Q: What chemical problem does this site on the DUF4364 family protein from a Candidatus Bathyarchaeota archaeon pose?

A: Its helices, strands and loops mix hydrophobic side chains with charges of both signs. A binder has to cover the greasy patches while accommodating the acids and bases beside them. All structures and binding effects discussed here are computed, not measured.

Q: The target sequence is: MKRRRSTLEIYIDILKKVSLGVGKPTNLMYKTNLSWLSLNRALRSLISQGLIIVVEKDGKRFYRITEDGRRVLEQLERAKKLLLA

The starting antibody Fv, numbered sequentially along each chain, is: VH: EVQLQESGPSLVKPSQTLSLTCSVTGDIISFFYLSWIRKFPGNKLEYMGYIDFEGDTSYHPSLKSRISITRDTSKNQYYLQLNSVTTEDTATYYCARSSLGYWGQGTSVTVSS VL: DIVLTQSPATLSVTPGDSVSLSCRASQSILSTLHWYQQKSHESPRLLIKYTNQLMSGIPSRFSGSGSGTDFTLSINSVETEDFGMYFCQQGYEVPWTFGGGTKLEIK

Predicted complex (target, then binder):
């Protein structure tokens, strides 16, 4: 039986996708398999923590990972690998 | 830590191009962002734009037609060009790390004929 | 552009007074409000990030509060080294924007 992803698992997935260049909101929604409401809730939290920023360019908004976001992602992925090995 | 220092001319004539350099030293990470900010007489700050670790830029809309931010990663130098300057561009110019927690010392630029 | 309105423009106080500086955003910026101090002939110094996170080396007499659109920087018992300019900056959307500043000066 598949279990729902934890909030932490969702944050790692978003950070990873954005770090790989998936910055457009609709593409990010599809790639993370989240509802629009769940994605926006997670993004607001990640923005408030300084891990993602919003960039406005030519009337469009997209998400970029910050320096802090990359460091946090690397630390979380390292910890996950050690704990699940 | 990262250290930042601006350099360039202190006086530029109207209609000319202002060119500034930000020299970066210390622990430079591969995802480093560099921002340019200026402070006008009267103590108003304006965020001019940034260049990211991939070389992509974002500029303040009021400057978009005149501004260029570039870099030379082999020299750890970042550059600001502002075309067609007027006396309204007289300011102290700063470069800063993307989080704006680390600023250069600033360089004063006067635009006058 | 997200407009940040700082008030008051000037705040004249005696050392030992406690003060509050206001920053109001034209739209919600969540908690992504940062405070800077700039003394004469110095670069801006980041005091507080994300509304209430005091930077290392900043005295505990500084604190921040607020959310959404209304934010406050508080200085408990102002000291002589605190006089200078204070700016808020929104970190919600690039291009980032700054408030117009509050000058904290000796009465």
């Amino acid at each position: 039986m598949k279990r729902r992803r934890s909030t932490l698992e969702i944050y790692i997935d978003i950070l990873k996708k954005v770090s790989l260049g998936v910055g457009k909101p609709t593409n990010l929604m599809y790639k993370t398999n989240l509802s629009w409401l769940s994605l926006n809730r997670a993004l607001r939290s990640l923005i408030s923590q300084g891990l993602i920023i919003v960039v406005e360019k030519d009337g469009k908004r997209f998400y970029r990972i910050t320096e802090d976001g990359r460091r946090v992602l690397e630390q979380l992925e390292r910890a996950k690998k050690l704990l699940l090995a | 830590e990262v250290q930042l220092q601006e350099s360039g001319p202190s006086l530029v004539k109207p209609s000319q191009t202002l060119s500034l350099t930000c020299s970066v030293t210390g622990d430079i990470i591969s995802f480093f962002y560099l921002s340019w900010i200026r402070k006008f007489p009267g103590n108003k700050l304006e965020y001019m734009g940034y260049i990211d670790f991939e070389g992509d830029t974002s500029y303040h809309p009021s400057l978009k037609s005149r501004i260029s931010i570039t870099r030379d990663t082999s020299k750890n130098q970042y550059y600001l060009q502002l075309n067609s300057v007027t006396t309204e561009d007289t300011a102290t110019y700063y470069c800063a790390r993307s989080s704006l927690g680390y600023w250069g010392q600033g360089t004063s630029v006067t635009v006058s004929s | 552009d997200i407009v940040l309105t700082q008030s008051p423009a000037t705040l004249s106080v005696t050392p030992g007074d406690s003060v509050s500086l206001s920053c109001r955003a034209s739209q919600s910026i969540l908690s992504t409000l940062h405070w800077y101090q700039q003394k004469s002939h110095e670069s801006p110094r980041l005091l507080i990030k994300y509304t209430n996170q005091l930077m290392s080396g900043i005295p505990s007499r500084f604190s921040g509060s607020g959310s959404g659109t209304d934010f406050t920087l508080s200085i408990n018992s102002v000291e002589t080294e605190d006089f200078g300019m204070y700016f808020c900056q929104q970190g919600y959307e690039v291009p980032w924007t700054f408030g117009g500043g509050t000058k904290l000066e000796i009465k």

What happens in the candidate with heavy-chain Phe32Glu and Asp56Glu?

A: It scores far below the starting design. Heavy-chain Phe32, in CDR-H1, only grazes target Glu67, as Asp56 in CDR-H2 does target Arg64. The candidate has no reliable pose, though an acid placed beside target Glu67 could plausibly be repelled.

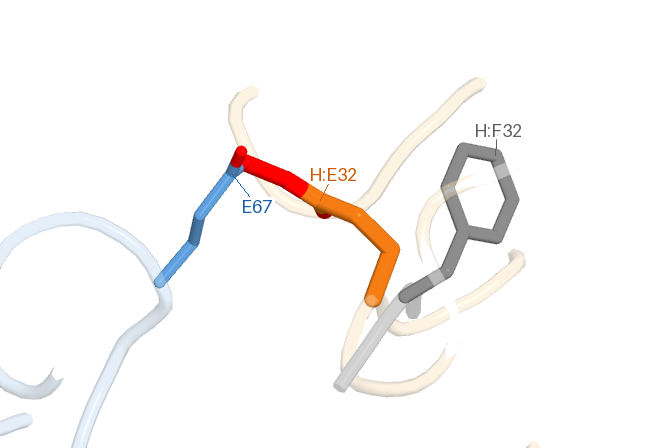
Heavy-chain Phe32Glu with target Glu67; close-ups show the old side chain in gray, the new in orange and target residues in blue. The close-ups each come from a single predicted structure, whose polar contacts are dashed; only those that persist from model to model count as bonds in the text.

Q: What about light-chain Leu30Tyr and Ser31Lys, in CDR-L1?

A: Predicted affinity falls sharply from the start. Light-chain Leu30 packs against target Arg44 and Ile47, while Ser31 brushes target Ser48. The new binding geometry is uncertain, but two larger side chains may crowd this helix.

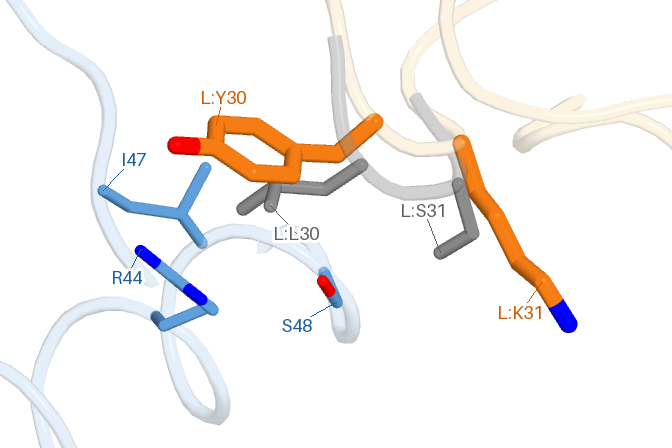
Light-chain Leu30Tyr and Ser31Lys with target Arg44, Ile47 and Ser48.

Q: How do heavy-chain Ile29Tyr and Thr57Glu fare?

A: They score about level with the start, which remains the running best. In CDR-H1, the tyrosine keeps isoleucine's contact with target Glu67 and reaches target Arg71, without evident gain. Heavy-chain position 57, in CDR-H2, hydrogen-bonds to target Lys57 through its own backbone, which glutamate does just as threonine does.

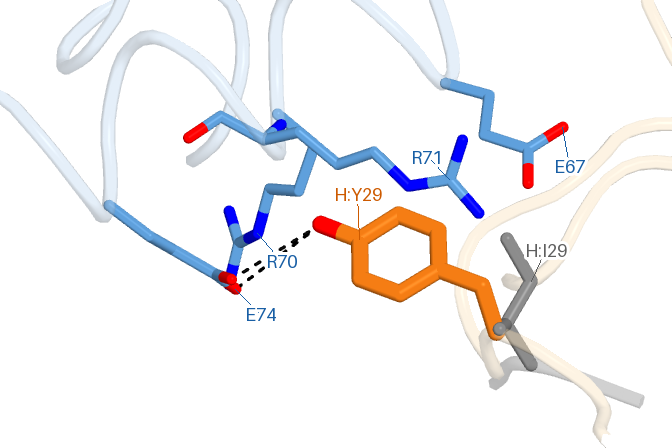
Heavy-chain Ile29Tyr with target Glu67, Arg70, Arg71 and Glu74.

Q: And heavy-chain Tyr50Thr with light-chain Val94Gln?

A: That candidate is far inferior to the running best by the score. Light-chain Val94, in CDR-L3, forms backbone-to-backbone hydrogen bonds with target Val54 and Glu56 and rests on Val55, which heavy-chain Tyr50 in CDR-H2 also skims. No dependable pose emerges. Valine favors an extended backbone, so replacing it may loosen this strand pairing.

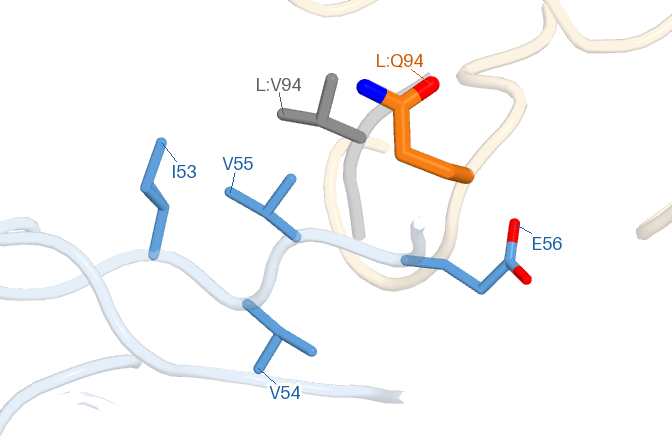
Light-chain Val94Gln, laid onto the earlier design's pose, with target Ile53, Val54, Val55 and Glu56.

Q: What comes of heavy-chain Phe31Ser with light-chain Val94Arg?

A: Predicted affinity is much lower than for the running best, and the pose is unresolved. Heavy-chain Phe31, in CDR-H1, lies against target Glu67 and Arg70, which serine would cover less well. Like glutamine, arginine puts a long polar side chain where valine meets target Val55, although either substitution could be responsible.

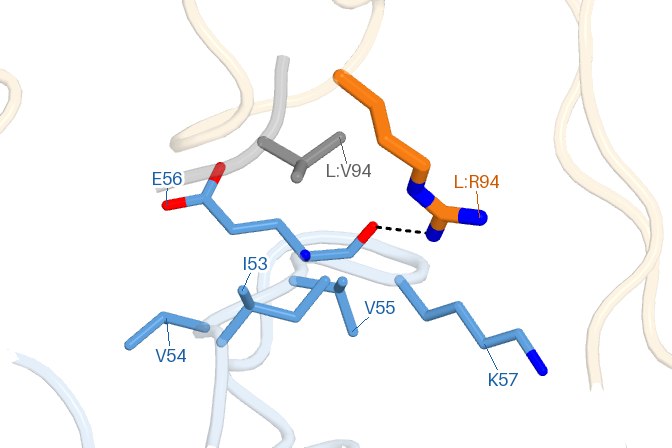
Light-chain Val94Arg with target Ile53, Val54, Val55, Glu56 and Lys57.

Q: Where do heavy-chain Tyr33Gly and light-chain Tyr50Asp land?

A: Far below the running best in predicted affinity. Heavy-chain Tyr33, in CDR-H1, hydrogen-bonds to the backbone of target Ile65, and light-chain Tyr50, in CDR-L2, lies over target Gly50. The candidate's placement is unclear, but losing both rings presumably removes much of the complementary surface.

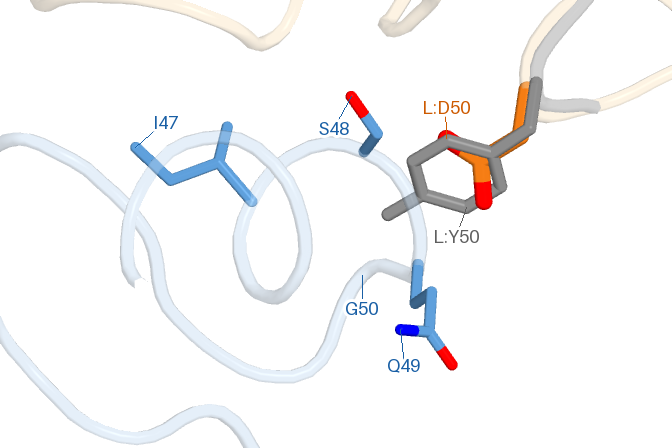
Light-chain Tyr50Asp, laid onto the earlier design's pose, with target Ile47, Ser48, Gln49 and Gly50.

Q: What is the result for heavy-chain Glu54Tyr and light-chain Leu30Phe?

A: Predicted affinity decreases greatly against the running best, with no trustworthy pose. Heavy-chain Glu54, in CDR-H2, makes a salt bridge with target Arg64 that tyrosine cannot form. Light-chain position 30 again receives a ring, which may fit target Arg44 and Ile47 less well than leucine.

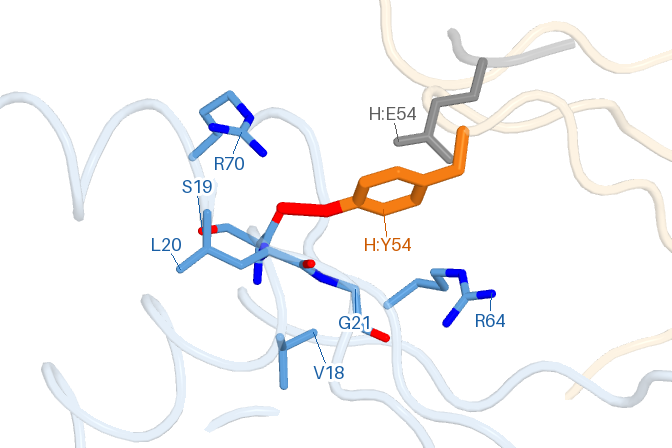
Heavy-chain Glu54Tyr with target Val18, Ser19, Leu20, Gly21, Arg64 and Arg70.

Q: What about heavy-chain Phe53Trp with light-chain Tyr92Phe?

A: Predicted affinity rises, and this candidate replaces the start as the running best. In CDR-H2, phenylalanine packs against target Arg70, whereas the larger tryptophan reaches hydrophobic Ile65. In CDR-L3, light-chain Phe92 keeps tyrosine's contact with target Ile47 and shows a backbone hydrogen bond with target Val54. Both substitutions may improve nonpolar packing, but their contributions cannot be separated.

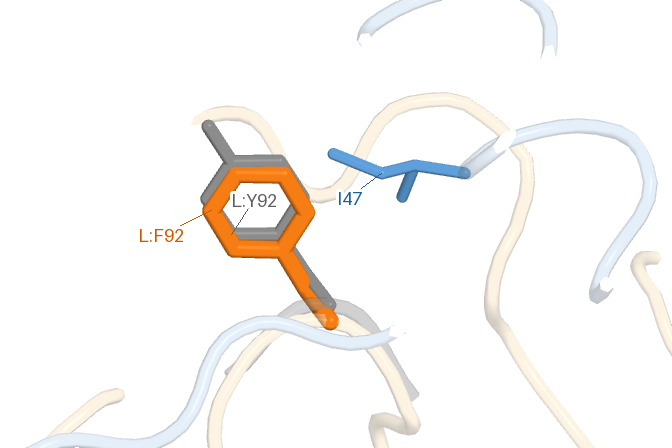
Light-chain Tyr92Phe with target Ile47.

Q: On that background, how do heavy-chain Asp52Asn and light-chain Thr32Leu do?

A: They score far below the running best. Heavy-chain Asp52, in CDR-H2, forms a salt bridge with target Arg64, and asparagine keeps the shape without the charge. Light-chain Thr32, in CDR-L1, touches target Ile47, where leucine may be too bulky. With no credible pose, both explanations are tentative.

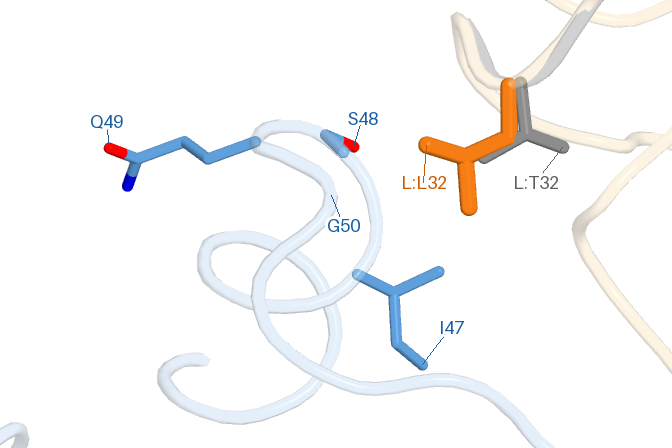
Light-chain Thr32Leu, laid onto the earlier design's pose, with target Ile47, Ser48, Gln49 and Gly50.

Q: And heavy-chain Phe32Asn with Asp56Arg?

A: The pair is inferior to the running best by the score. Heavy-chain Asn32 still contacts target Glu67 and adds a hydrogen bond from its backbone. However, heavy-chain Asp56 now has a salt bridge with target Arg64, and arginine replaces it with a close approach of like charges, a likely cost. Heavy-chain Ile29 also leaves target Glu67, and light-chain Trp96 leaves target Ile53.

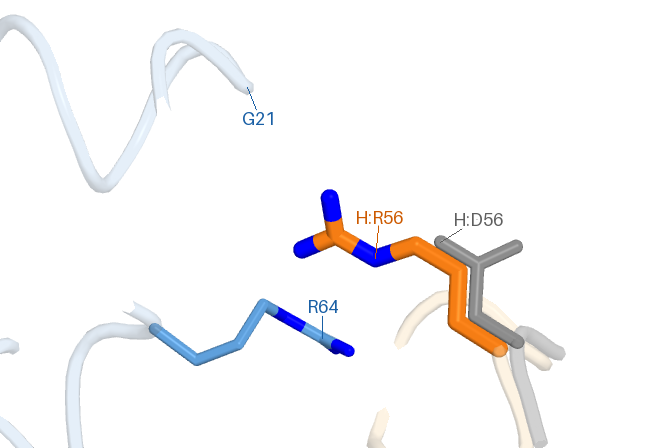
Heavy-chain Asp56Arg with target Gly21 and Arg64.

Q: What happens with heavy-chain Phe32Tyr and light-chain Glu93Leu?

A: Predicted affinity increases over the running best, and both substitutions carry forward. Heavy-chain Tyr32 keeps a ring against target Glu67. Light-chain Glu93, in CDR-L3, has a salt bridge with target Arg61 but also sits near the like-charged Glu56. Leucine packs against both, and against target Val54, so relief of repulsion may outweigh the lost bridge.

Elsewhere, heavy-chain Tyr50 gains packing with target Val55. The candidate advances even though heavy-chain Ile29 and Arg97 lose their packing and salt bridge, respectively, with target Glu67, and heavy-chain Phe31 loses its packing with target Arg70.

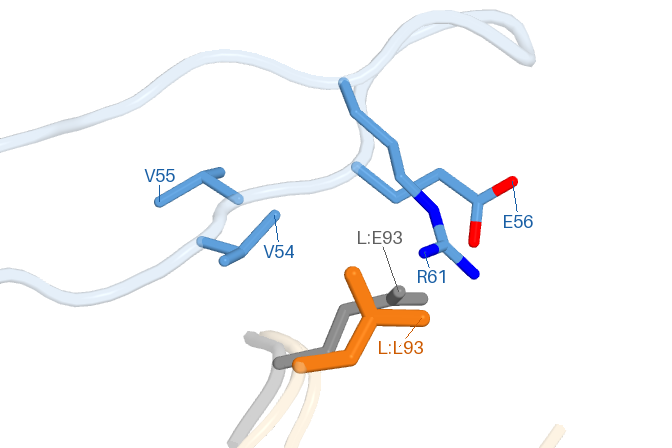
Light-chain Glu93Leu with target Val54, Val55, Glu56 and Arg61.

Q: How do heavy-chain Tyr33His and Trp53Phe compare?

A: Predicted affinity is lower than for the running best. There, heavy-chain Tyr33 packs against target Ile53, hydrogen-bonds to the Ile65 backbone and uses its own backbone to bond with Glu67. Histidine keeps only the Ile65 bond. Heavy-chain Trp53 now spans target Ile65 and Arg70, while phenylalanine reaches only Ile65. The smaller rings seem to cover too little.

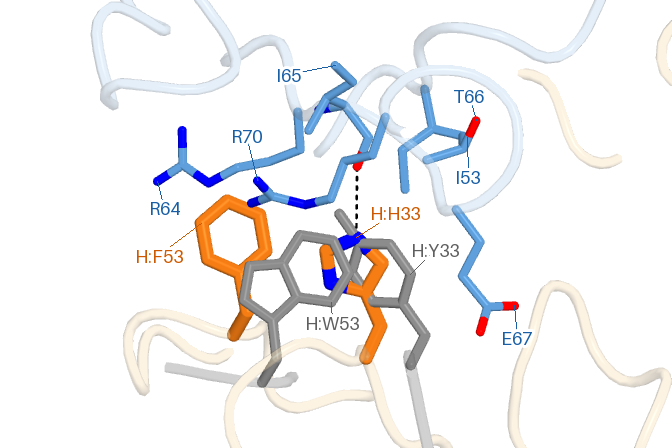
Heavy-chain Tyr33His and Trp53Phe with target Ile53, Arg64, Ile65, Thr66, Glu67 and Arg70.

Q: What of heavy-chain Tyr33Phe with light-chain Phe92Val?

A: This candidate scores below the running best. Lacking the hydroxyl, heavy-chain Phe33 stays with target Glu67 but loses the Ile65 bond and the Ile53 packing. Light-chain Val92 still touches target Ile47 and makes a backbone bond with Val54, while light-chain Thr32 and Leu93 lose target Ile47 and Glu56, respectively. New contacts from heavy-chain Trp53 to target Thr66 and heavy-chain Glu54 to target Arg64 apparently do not compensate.

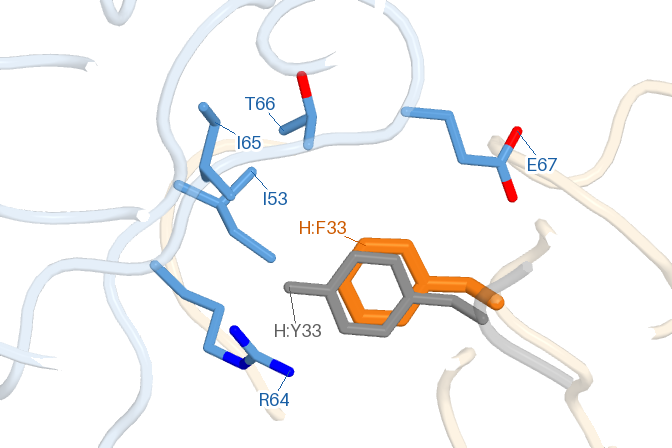
Heavy-chain Tyr33Phe with target Ile53, Arg64, Ile65, Thr66 and Glu67.

Q: And heavy-chain Phe31Lys with light-chain Ser31Asn?

A: The candidate is superior by the score and becomes the running best. Heavy-chain Phe31 by now only skims target Glu67 and Arg70, whereas Lys31 bonds to Arg70 through its backbone, so there is no clear role for its charge. Light-chain Asn31 turns serine's faint touch on target Ser48 into packing and a hydrogen bond to that residue's backbone. Either new bond may help, despite light-chain Thr32 losing target Ile47.

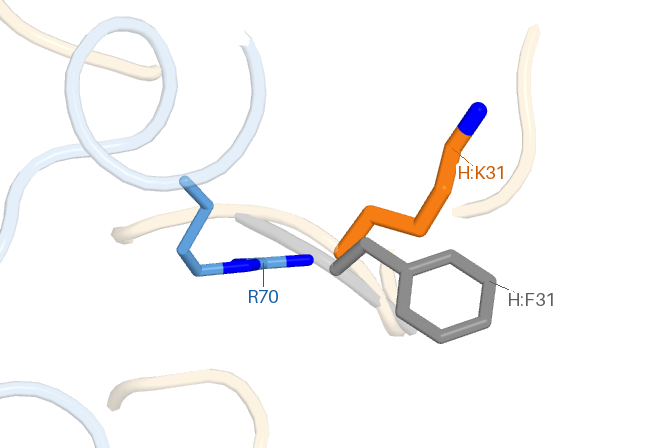
Heavy-chain Phe31Lys with target Arg70.

Q: What do heavy-chain Tyr32Arg and light-chain Tyr50Val give?

A: Predicted affinity falls relative to the running best. Heavy-chain Arg32 keeps the packing against target Glu67 and adds a salt bridge, and heavy-chain Tyr33 gains contact with target Thr66. But light-chain Val50 gives up tyrosine's cover of target Gly50 and merely grazes Ser48. Glycine leaves its backbone exposed to a flat ring, and losing that fit may outweigh the new bridge.

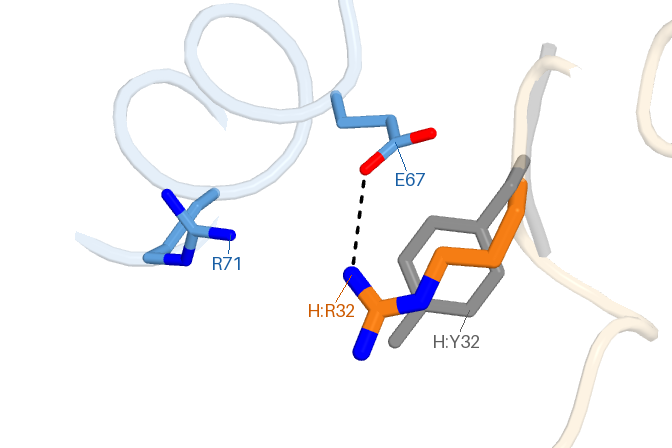
Heavy-chain Tyr32Arg with target Glu67 and Arg71.

Q: How about heavy-chain Tyr32Leu with light-chain Asn31Tyr?

A: By the score, they are inferior to the running best. Heavy-chain Leu32 still packs against target Glu67, but light-chain Tyr31 loses asparagine's hydrogen bond and hardly meets target Ser48. That loss may matter more than the returning salt bridge from heavy-chain Arg97 to target Glu67 and packing of light-chain Thr32 against target Ile47.

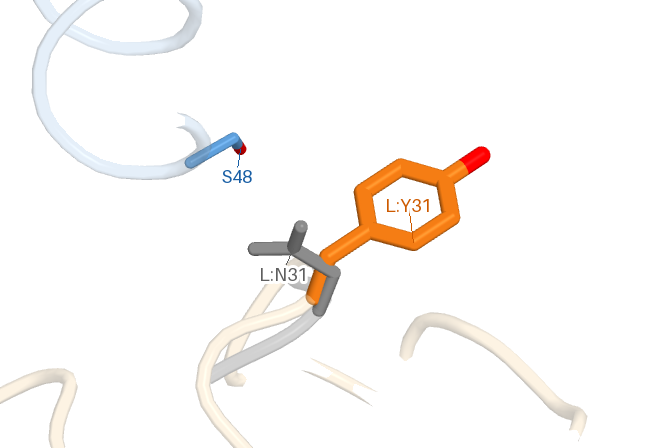
Light-chain Asn31Tyr with target Ser48.

Q: And heavy-chain Tyr32Lys with light-chain Leu30Arg?

A: Predicted affinity decreases steeply from the running best. Heavy-chain Lys32 touches target Glu67 without a salt bridge. Light-chain Arg30 loses leucine's contact with target Ile47 and lies against the positive Arg44, while heavy-chain Lys31 now presses close to target Arg70. Repulsion and lost hydrophobic packing are the likely causes.

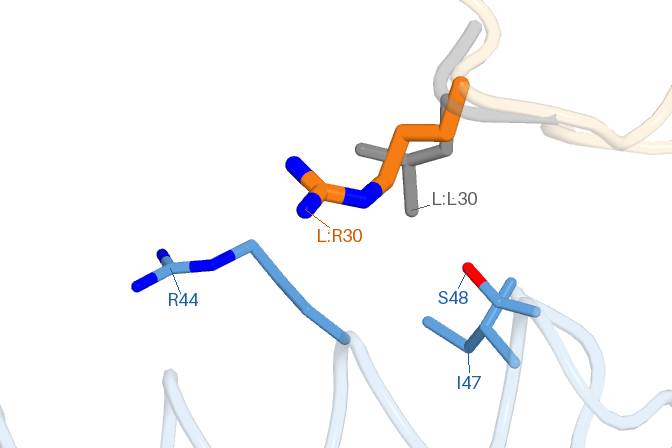
Light-chain Leu30Arg with target Arg44, Ile47 and Ser48.

Q: Which design is best overall?

A: The one with heavy-chain Phe31Lys, Phe32Tyr and Phe53Trp and light-chain Ser31Asn, Tyr92Phe and Glu93Leu. Its predicted affinity is far higher than the start's, and its interface is modelled with confidence.

Its sequence is: VH: EVQLQESGPSLVKPSQTLSLTCSVTGDIISKYYLSWIRKFPGNKLEYMGYIDWEGDTSYHPSLKSRISITRDTSKNQYYLQLNSVTTEDTATYYCARSSLGYWGQGTSVTVSS VL: DIVLTQSPATLSVTPGDSVSLSCRASQSILNTLHWYQQKSHESPRLLIKYTNQLMSGIPSRFSGSGSGTDFTLSINSVETEDFGMYFCQQGFLVPWTFGGGTKLEIK

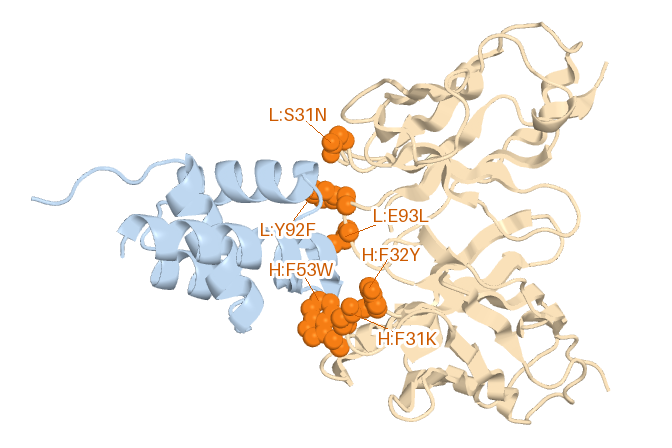
The whole final complex, with the target in pale blue, the binder in pale orange and side chains that differ from the start as orange spheres.

Q: What does this target want from a binder?

A: Since the substitutions come in pairs, preferences at single positions are inferences. On the heavy chain, the predictions favor a ring at 32 against target Glu67, Tyr33 to reach both target Ile53 and the Ile65 backbone, and Trp53 across target Ile65 and Arg70. They also favor keeping acids near target Arg64, notably heavy-chain Asp52. Backbone bonds from heavy-chain Lys31 and Thr57, a hydrogen bond from Ser98 to target Glu67 and a salt bridge from framework Lys64 to target Asp58 add to the modelled interface.

On the light chain, they favor Leu30 and Phe92 around target Ile47, the small amide of Asn31 at target Ser48 and the ring of Tyr50 over target Gly50. Along the target strand from Val54 to Glu56, they favor uncharged light-chain Leu93 beside Val94 and its backbone pairing.

The predictions disfavor positive charge facing target Arg44 or Arg64, rings at light-chain 30, long polar side chains at light-chain 94, and smaller replacements for heavy-chain Tyr33 or light-chain Tyr50.